# A helical minibinder against a bacterial PAS/PAC sensor hybrid histidine kinase

## The starting design

The starting design is an 84-residue minibinder that lays helices 2 and 3 against a bacterial PAS/PAC sensor hybrid histidine kinase, of which the sequence here may be a single domain. All structures and binding effects below are computed estimates, not measurements.

Target: MDKIQGHGERVLIVEGDQAVRQMALQMVRFLGYSVTAVASGEEAVSYLERNPTHLVMLDMHLNPGLNGCETYERVLAVRPGQPAIVVSACAEMGEVSRAMDLGVSHFVQKPFTIHELGSAIQAALAEGGQALNRW

Starting binder: MSELEEVERRIEEFAASPEPYGEERRQELIDLIDEYMEKAAEAGLSPADRFAIVLLGFRLWDILVEDPDIDPEELLREFRERRQ

A model of the two together, with the target as the first chain:
Amino acid sequence: MDKIQGHGERVLIVEGDQAVRQMALQMVRFLGYSVTAVASGEEAVSYLERNPTHLVMLDMHLNPGLNGCETYERVLAVRPGQPAIVVSACAEMGEVSRAMDLGVSHFVQKPFTIHELGSAIQAALAEGGQALNRW
Amino acid sequence: MSELEEVERRIEEFAASPEPYGEERRQELIDLIDEYMEKAAEAGLSPADRFAIVLLGFRLWDILVEDPDIDPEELLREFRERRQ
Repeated sequence: MDKIQGHGERVLIVEGDQAVRQMALQMVRFLGYSVTAVASGEEAVSYLERNPTHLVMLDMHLNPGLNGCETYERVLAVRPGQPAIVVSACAEMGEVSRAMDLGVSHFVQKPFTIHELGSAIQAALAEGGQALNRW
Repeated sequence: MSELEEVERRIEEFAASPEPYGEERRQELIDLIDEYMEKAAEAGLSPADRFAIVLLGFRLWDILVEDPDIDPEELLREFRERRQ
């Protein structure tokens, strides 16, 4: 089985809880990705306006303001076809299903393991190759 | 010693090892951290309570690269104090 290893692909983590955000940052960085982490959907949209990113790892429950689905809708407006995975403390079928209809490729339930994150990121990157800025 | 305390001990021992990382040790760390995440969730620990040991389990990778003056034993002491 191939190891869950990144090759410097840029990943944007959108997660409101500081401890969860920092754990995700460390795990994904350890896996070999180039990671930026922001605390809100608004910050994520602003970041993506100036910074192409290979994958967005998006929390479904964000603070007051944009929720996960609203965030991804705005992300798609500035980066059509942006590859993404979603992370949620519970599998809310309606919101997860809506995100999948918008183009999210994978769902990861919190609390996540390194294997779960690595596998989902690898799979999402393989499916989303059209939007890459690997150059 | 509880199952969670045993996994924490194994992570602390892994982090204290002077041996360089290779692929076998990388996979061992992944497995240890994943076991910790599962057991900590079963024990009801919050993300904040888990963060210090996860960081330690990476042998302070980013910290050693950015600031070699940081002492892993000092971080272990801070983690133990936070859990009291």

On binder helix 2, R26, L29 and I30 gather around target F30, while I30, I33 and D34 meet target I114. Binder D34 also hydrogen-bonds to the backbone of target I114 and H115, and binder M37 lies against target M23 and M27. Along binder helix 3, P47 touches target V20, F51 and V54 share target M23, and F58 rests on target Q26, M27 and F30.

Substitutions are always in the binder, and each mutant is built from and compared with the best design so far.

## The faces of helices 2 and 3

The first mutant combines P47S and L55F, and its predicted effect on binding is unfavorable. Binder P47 originally sits against target V20, while L55 has no regular partner. The mutant has no reliable pose, so its contacts cannot be read. Losing the proline's nonpolar ring could be responsible, as could the added bulk at 55.

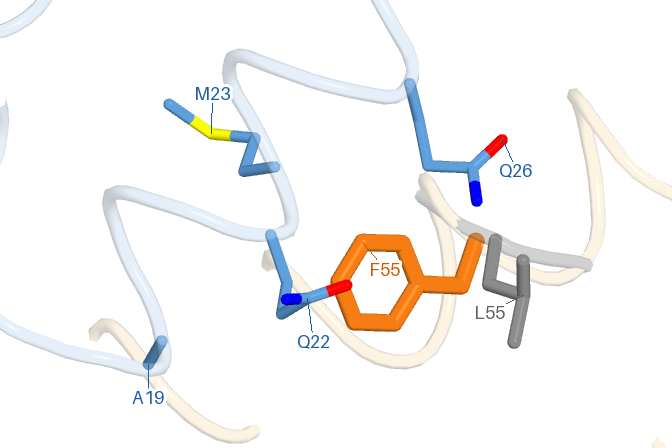
L55F near target A19, Q22, M23 and Q26, with the old side chain in gray, the new one in orange and target residues in blue. Only one of the repeated predictions is pictured each time, with dashes for its possible hydrogen bonds; the text goes by what most predictions agree on, which may be fewer bonds.

Against the starting design, L29F with I30Y and E38D is predicted to be worse. Binder L29 and I30 both touch target F30, I30 also reaches target I114 and H115, and E38 lies against target T113. No dependable complex emerges. Two aromatic rings may crowd this patch, though the shorter acid at 38 could also contribute.

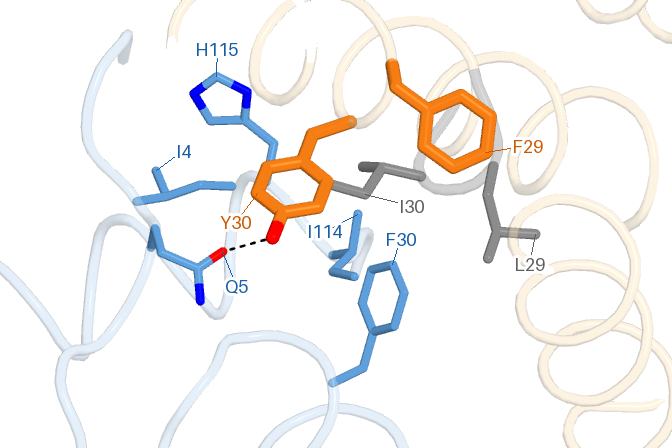
I30Y and L29F beside target I4, Q5, F30, I114 and H115.

I30V with V54W is expected to make a looser binder. Valine takes a carbon away from the side chain that spans target F30 and I114, and tryptophan puts a large ring where V54 meets target M23. The model cannot place this mutant with confidence, and either a gap or crowding could be the reason.

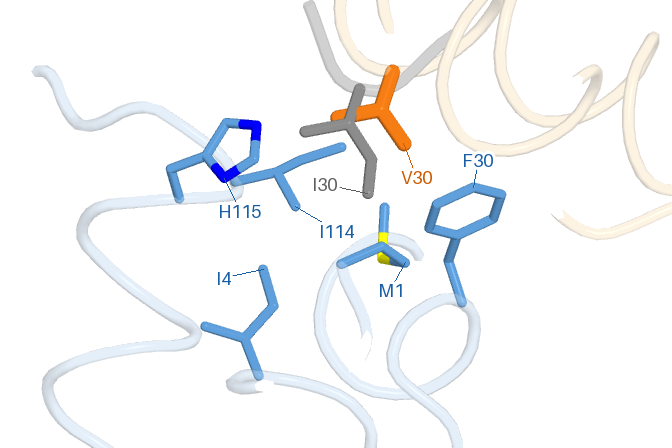
I30V among target M1, I4, F30, I114 and H115.

The I30N, F58A form is expected to grip the target less tightly. Both original residues lie on target F30, and F58 also covers target Q26 and M27. A polar amide and a methyl group offer much less nonpolar surface, which plausibly explains why no clear binding arrangement is found. The starting design remains the best so far.

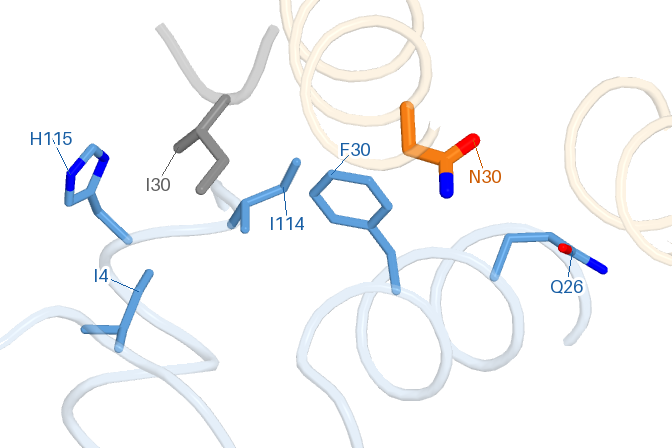
I30N near target I4, Q26, F30, I114 and H115, with the mutant laid onto the earlier design's pose.

## Along helix 3

For L55Q with L64Q, the predicted verdict is a gain. Neither leucine holds a consistent contact with the target. Afterwards binder Q55 just brushes target Q26, and Q64 still has no partner. Glutamine may suit a partly exposed rim better than leucine, but so faint a contact explains little. Both substitutions are carried forward.

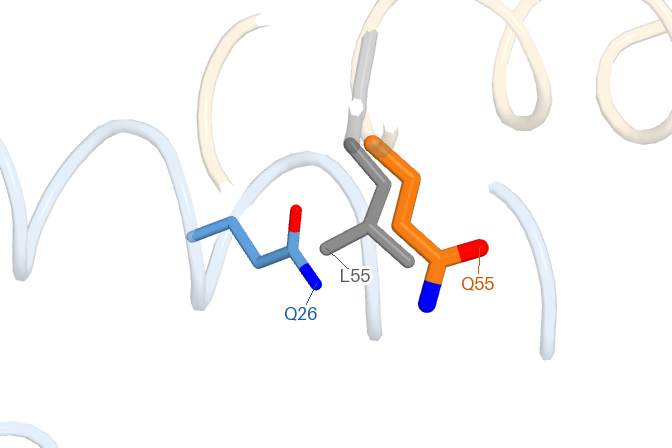
L55Q next to target Q26.

After P47S and A48E, the binder is predicted to bind more loosely. Binder P47 rests on target V20 and A48 grazes target A19, whereas neither S47 nor E48 keeps a stable contact. This end of helix 3 seems to lose its hold, perhaps because serine is a poor partner for valine. The pair is dropped.

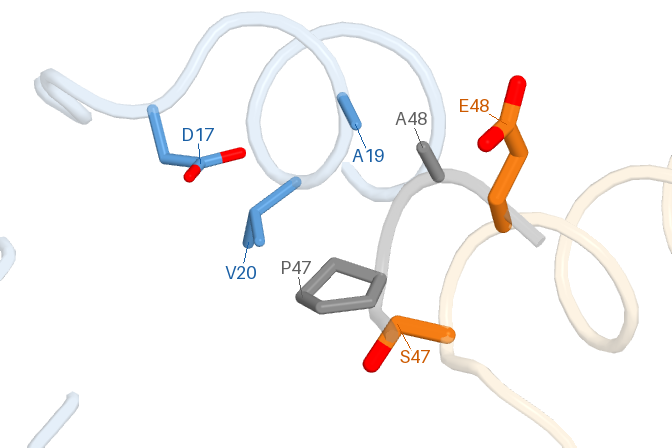
P47S and A48E with target D17, A19 and V20.

Y21H with A48E has a favorable predicted effect. Binder position 21, in a loop, has no lasting target contact as either residue. With P47 in place, E48 now packs against target A19, presumably through its methylene groups, despite bringing its charge close to target D17. This casts suspicion on P47S in the previous mutant, although the loop substitution prevents a clean comparison. Y21H and A48E join the best design so far.

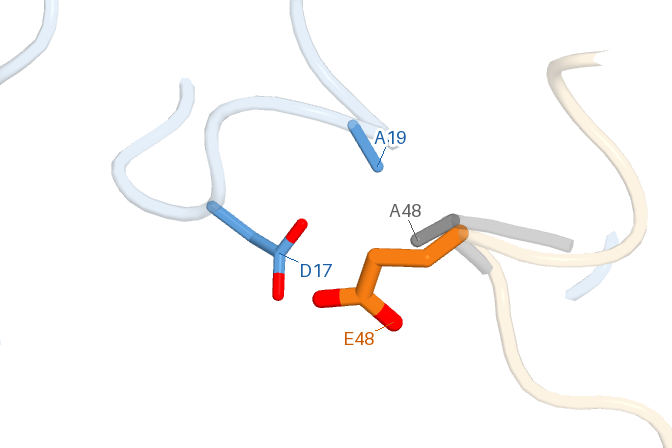
A48E beside target D17 and A19.

## Around target F30 and I114

Compared with that design, F58E with D62W is predicted to be far worse. Binder F58 by now touches target I114 as well as Q26, M27 and F30, and binder D62 forms a salt bridge with target R29. The mutant puts a charge on a largely nonpolar patch and removes the bridging acid. Either could account for its lack of a credible pose.

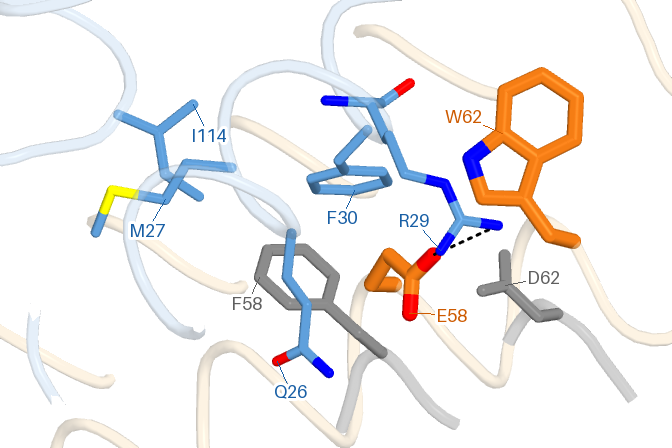
F58E and D62W facing target Q26, M27, R29, F30 and I114.

L29V with D34Q is predicted to make a much looser binder, and the complex becomes uncertain. Valine has less reach toward target F30 than leucine. Binder D34 lies against target T113 and I114 and bonds to the backbone of target I114 and H115. A short carboxylate is well suited to accepting hydrogen bonds from backbone NH groups at the start of a helix, and the longer, neutral glutamine may not manage this.

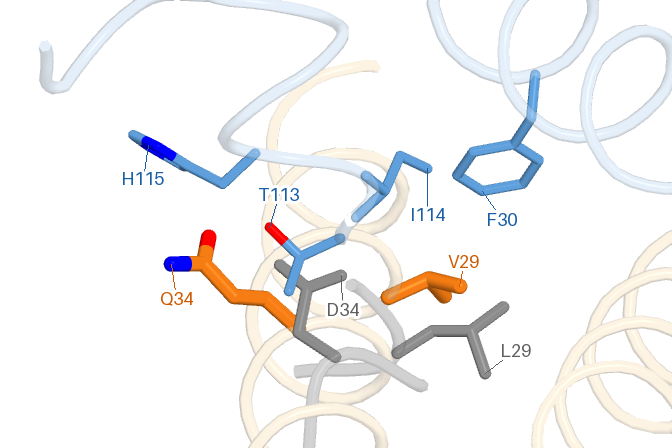
D34Q and L29V near target F30, T113, I114 and H115.

## Around target V20, M23 and Q26

The form carrying A16E, E19P and P47S is expected to hold the target less tightly. Binder positions 16 and 19 have no regular target contact before or after. S47 again gives up the contact with target V20, and other binder residues let go too: M37 of target M27, E48 of target A19, and F51 of target Q22. Proline may help seat the start of helix 3, though P47S is never tested alone.

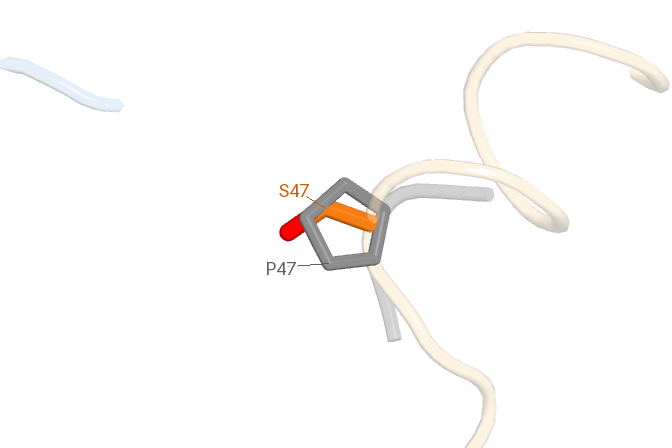
P47S, with the old binder laid onto the new pose and no target residue close enough to be drawn.

The computed verdict on M37D with F58Y is a large loss. Binder M37 lies on target M23 and M27, a sulfur-containing, nonpolar surface that offers aspartate no charged partner. Tyrosine keeps the ring at 58 but adds a hydroxyl that may be hard to bury. With no trustworthy pose, the two effects cannot be separated.

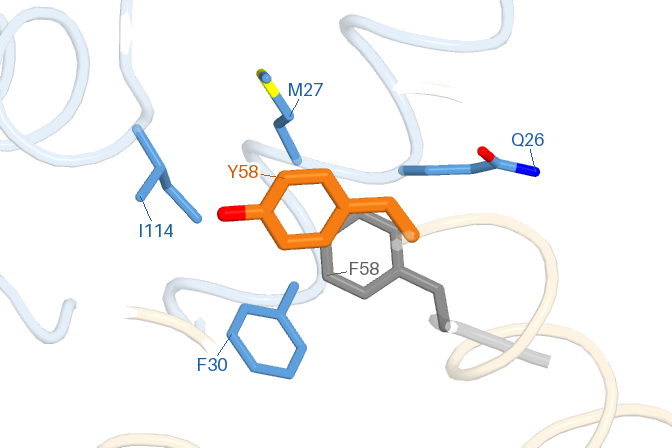
F58Y against target Q26, M27, F30 and I114.

After R59D and L60A, the binder is predicted to bind more tightly. Neither original residue has a persistent target contact. Binder D59 only skims target Q26, A60 makes no steady contact, and binder F51 loses a contact with target Q26. These shifts do not explain the gain. An acid at 59 might suit nearby target R29 better than arginine does, but no salt bridge between them appears. Both substitutions are kept.

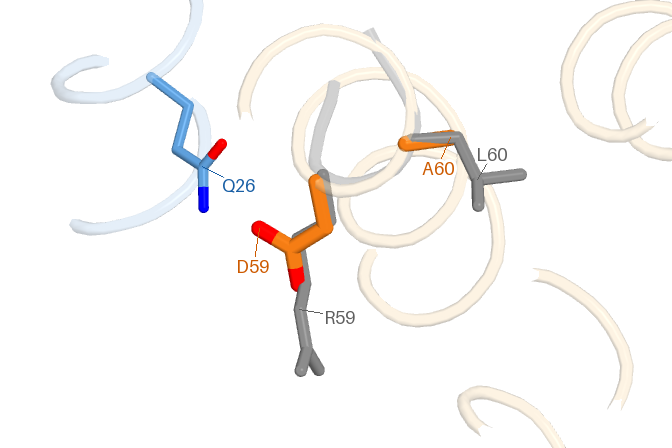
R59D and L60A near target Q26.

V54I with F58R has a strongly unfavorable predicted effect. Isoleucine adds a carbon where binder V54 meets target M23. Arginine replaces the ring lying on target M27, F30 and I114 with a positive charge, close to target R29. That looks like the harsher change, but the mutant has no reliable pose to confirm it.

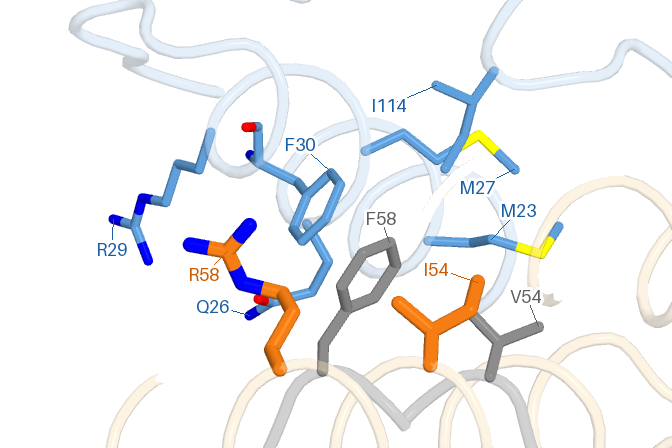
F58R and V54I with target M23, Q26, M27, R29, F30 and I114.

## Contacts with both target helices

Set against the best design so far, D34Y with E48V and F51H is predicted to be far worse. Binder D34 here hydrogen-bonds to target H115 as well as to the backbone, an arrangement tyrosine is unlikely to reproduce. Valine removes the like-charge pairing with target D17 but shortens the side chain on target A19. Histidine offers a smaller, more polar ring to target Q22 and M23. The model settles on no clear complex.

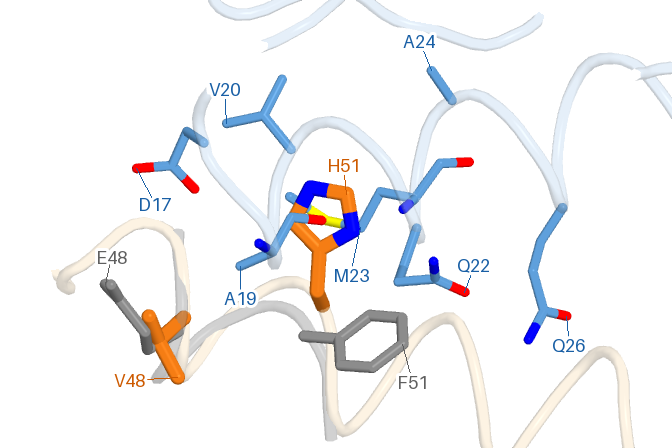
F51H and E48V near target D17, A19, V20, Q22, M23, A24 and Q26, with the mutant laid onto the earlier design's pose.

I33L with D34E is modelled as a far looser binder. Both changes look conservative, yet the pose becomes unreliable. Leucine alters the branching of the side chain on target I114, and glutamate keeps the charge at 34 but extends it by a methylene. Together with the glutamine and tyrosine mutants, this suggests that the backbone of target I114 and H115 needs the exact reach of aspartate, although each mutant carries other changes.

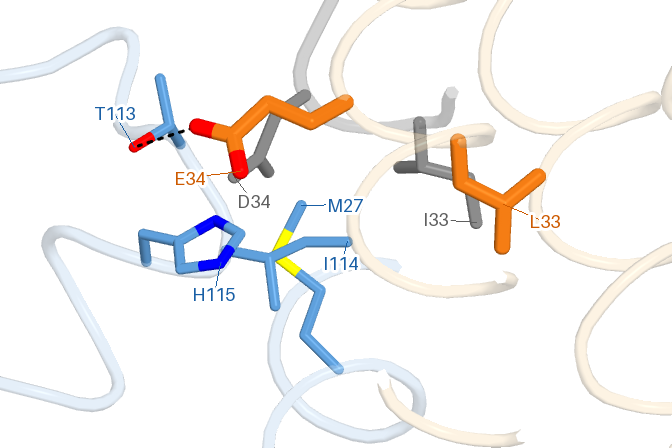
D34E and I33L beside target M27, T113, I114 and H115.

The E23Y, L29F, F58L form is expected to grip the target much less tightly. Binder E23 has a salt bridge with target K3, which Y23 hardly reaches. Binder F29 keeps the contact with target F30. Binder L58 still meets target Q26 and F30 but no longer M27 or I114.

Elsewhere, binder R26 moves its backbone hydrogen bond from target I4 to F30, and binder F51 shifts from target Q22 toward A19 and V20. The lost salt bridge and the thinner packing at 58 are both plausible causes.

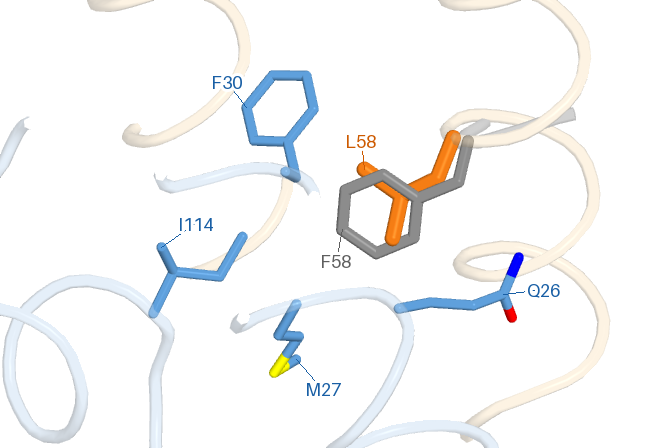
F58L with target Q26, M27, F30 and I114.

For A16E with F51Y and L75F, the predicted verdict is a gain. Binder positions 16 and 75 have no steady target contact either way. Y51 keeps the phenylalanine's contacts with target Q22 and M23, and binder R50 now also packs against target M23. A hydroxyl may be welcome at this partly polar edge, but no substitution can be credited alone. All three are kept.

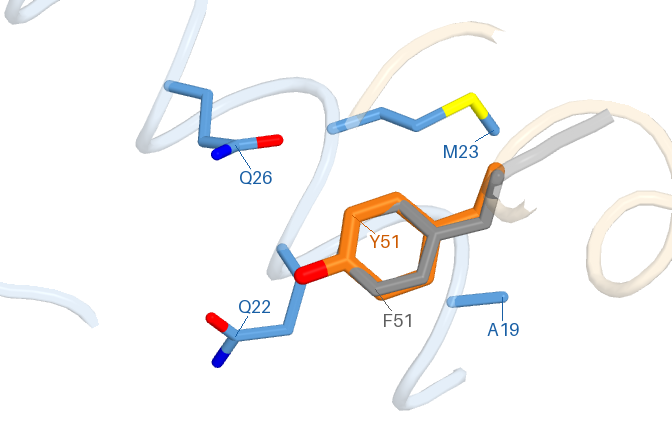
F51Y beside target A19, Q22, M23 and Q26.

## The resulting complex

This last mutant is the best overall, with a confidently modelled interface and much better predicted binding than the start. It carries A16E, Y21H, A48E, F51Y, L55Q, R59D, L60A, L64Q and L75F.

Final binder: MSELEEVERRIEEFAESPEPHGEERRQELIDLIDEYMEKAAEAGLSPEDRYAIVQLGFDAWDIQVEDPDIDPEEFLREFRERRQ

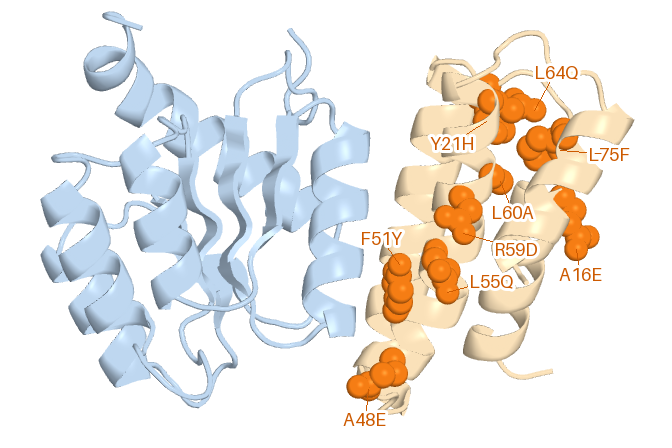
The final complex, with the target in pale blue, the binder in pale orange and side chains that differ from the start as orange spheres.

## What this target wants

The predictions favor a nonpolar center on target M23, M27, F30 and I114. Binder F58 spans much of it, supported by aliphatic side chains at 29, 30, 33 and 54, methionine at 37, and W61 on target F30. Around that center they favor aspartate at binder 34 for the backbone of target I114 and H115, proline at 47 for target V20, and phenylalanine or tyrosine at 51 for target Q22 and M23. Binder R26 adds hydrogen bonds to target I4 and Q5, and binder D62 pairs with target R29.

The predicted gains come with changes at the rim or away from the target, including polar residues at binder 48, 55 and 59. The models argue against putting charge into the center, resizing its side chains, or replacing binder F58, D34 or P47. Since every mutant combines substitutions, these preferences are inferences from recurring patterns.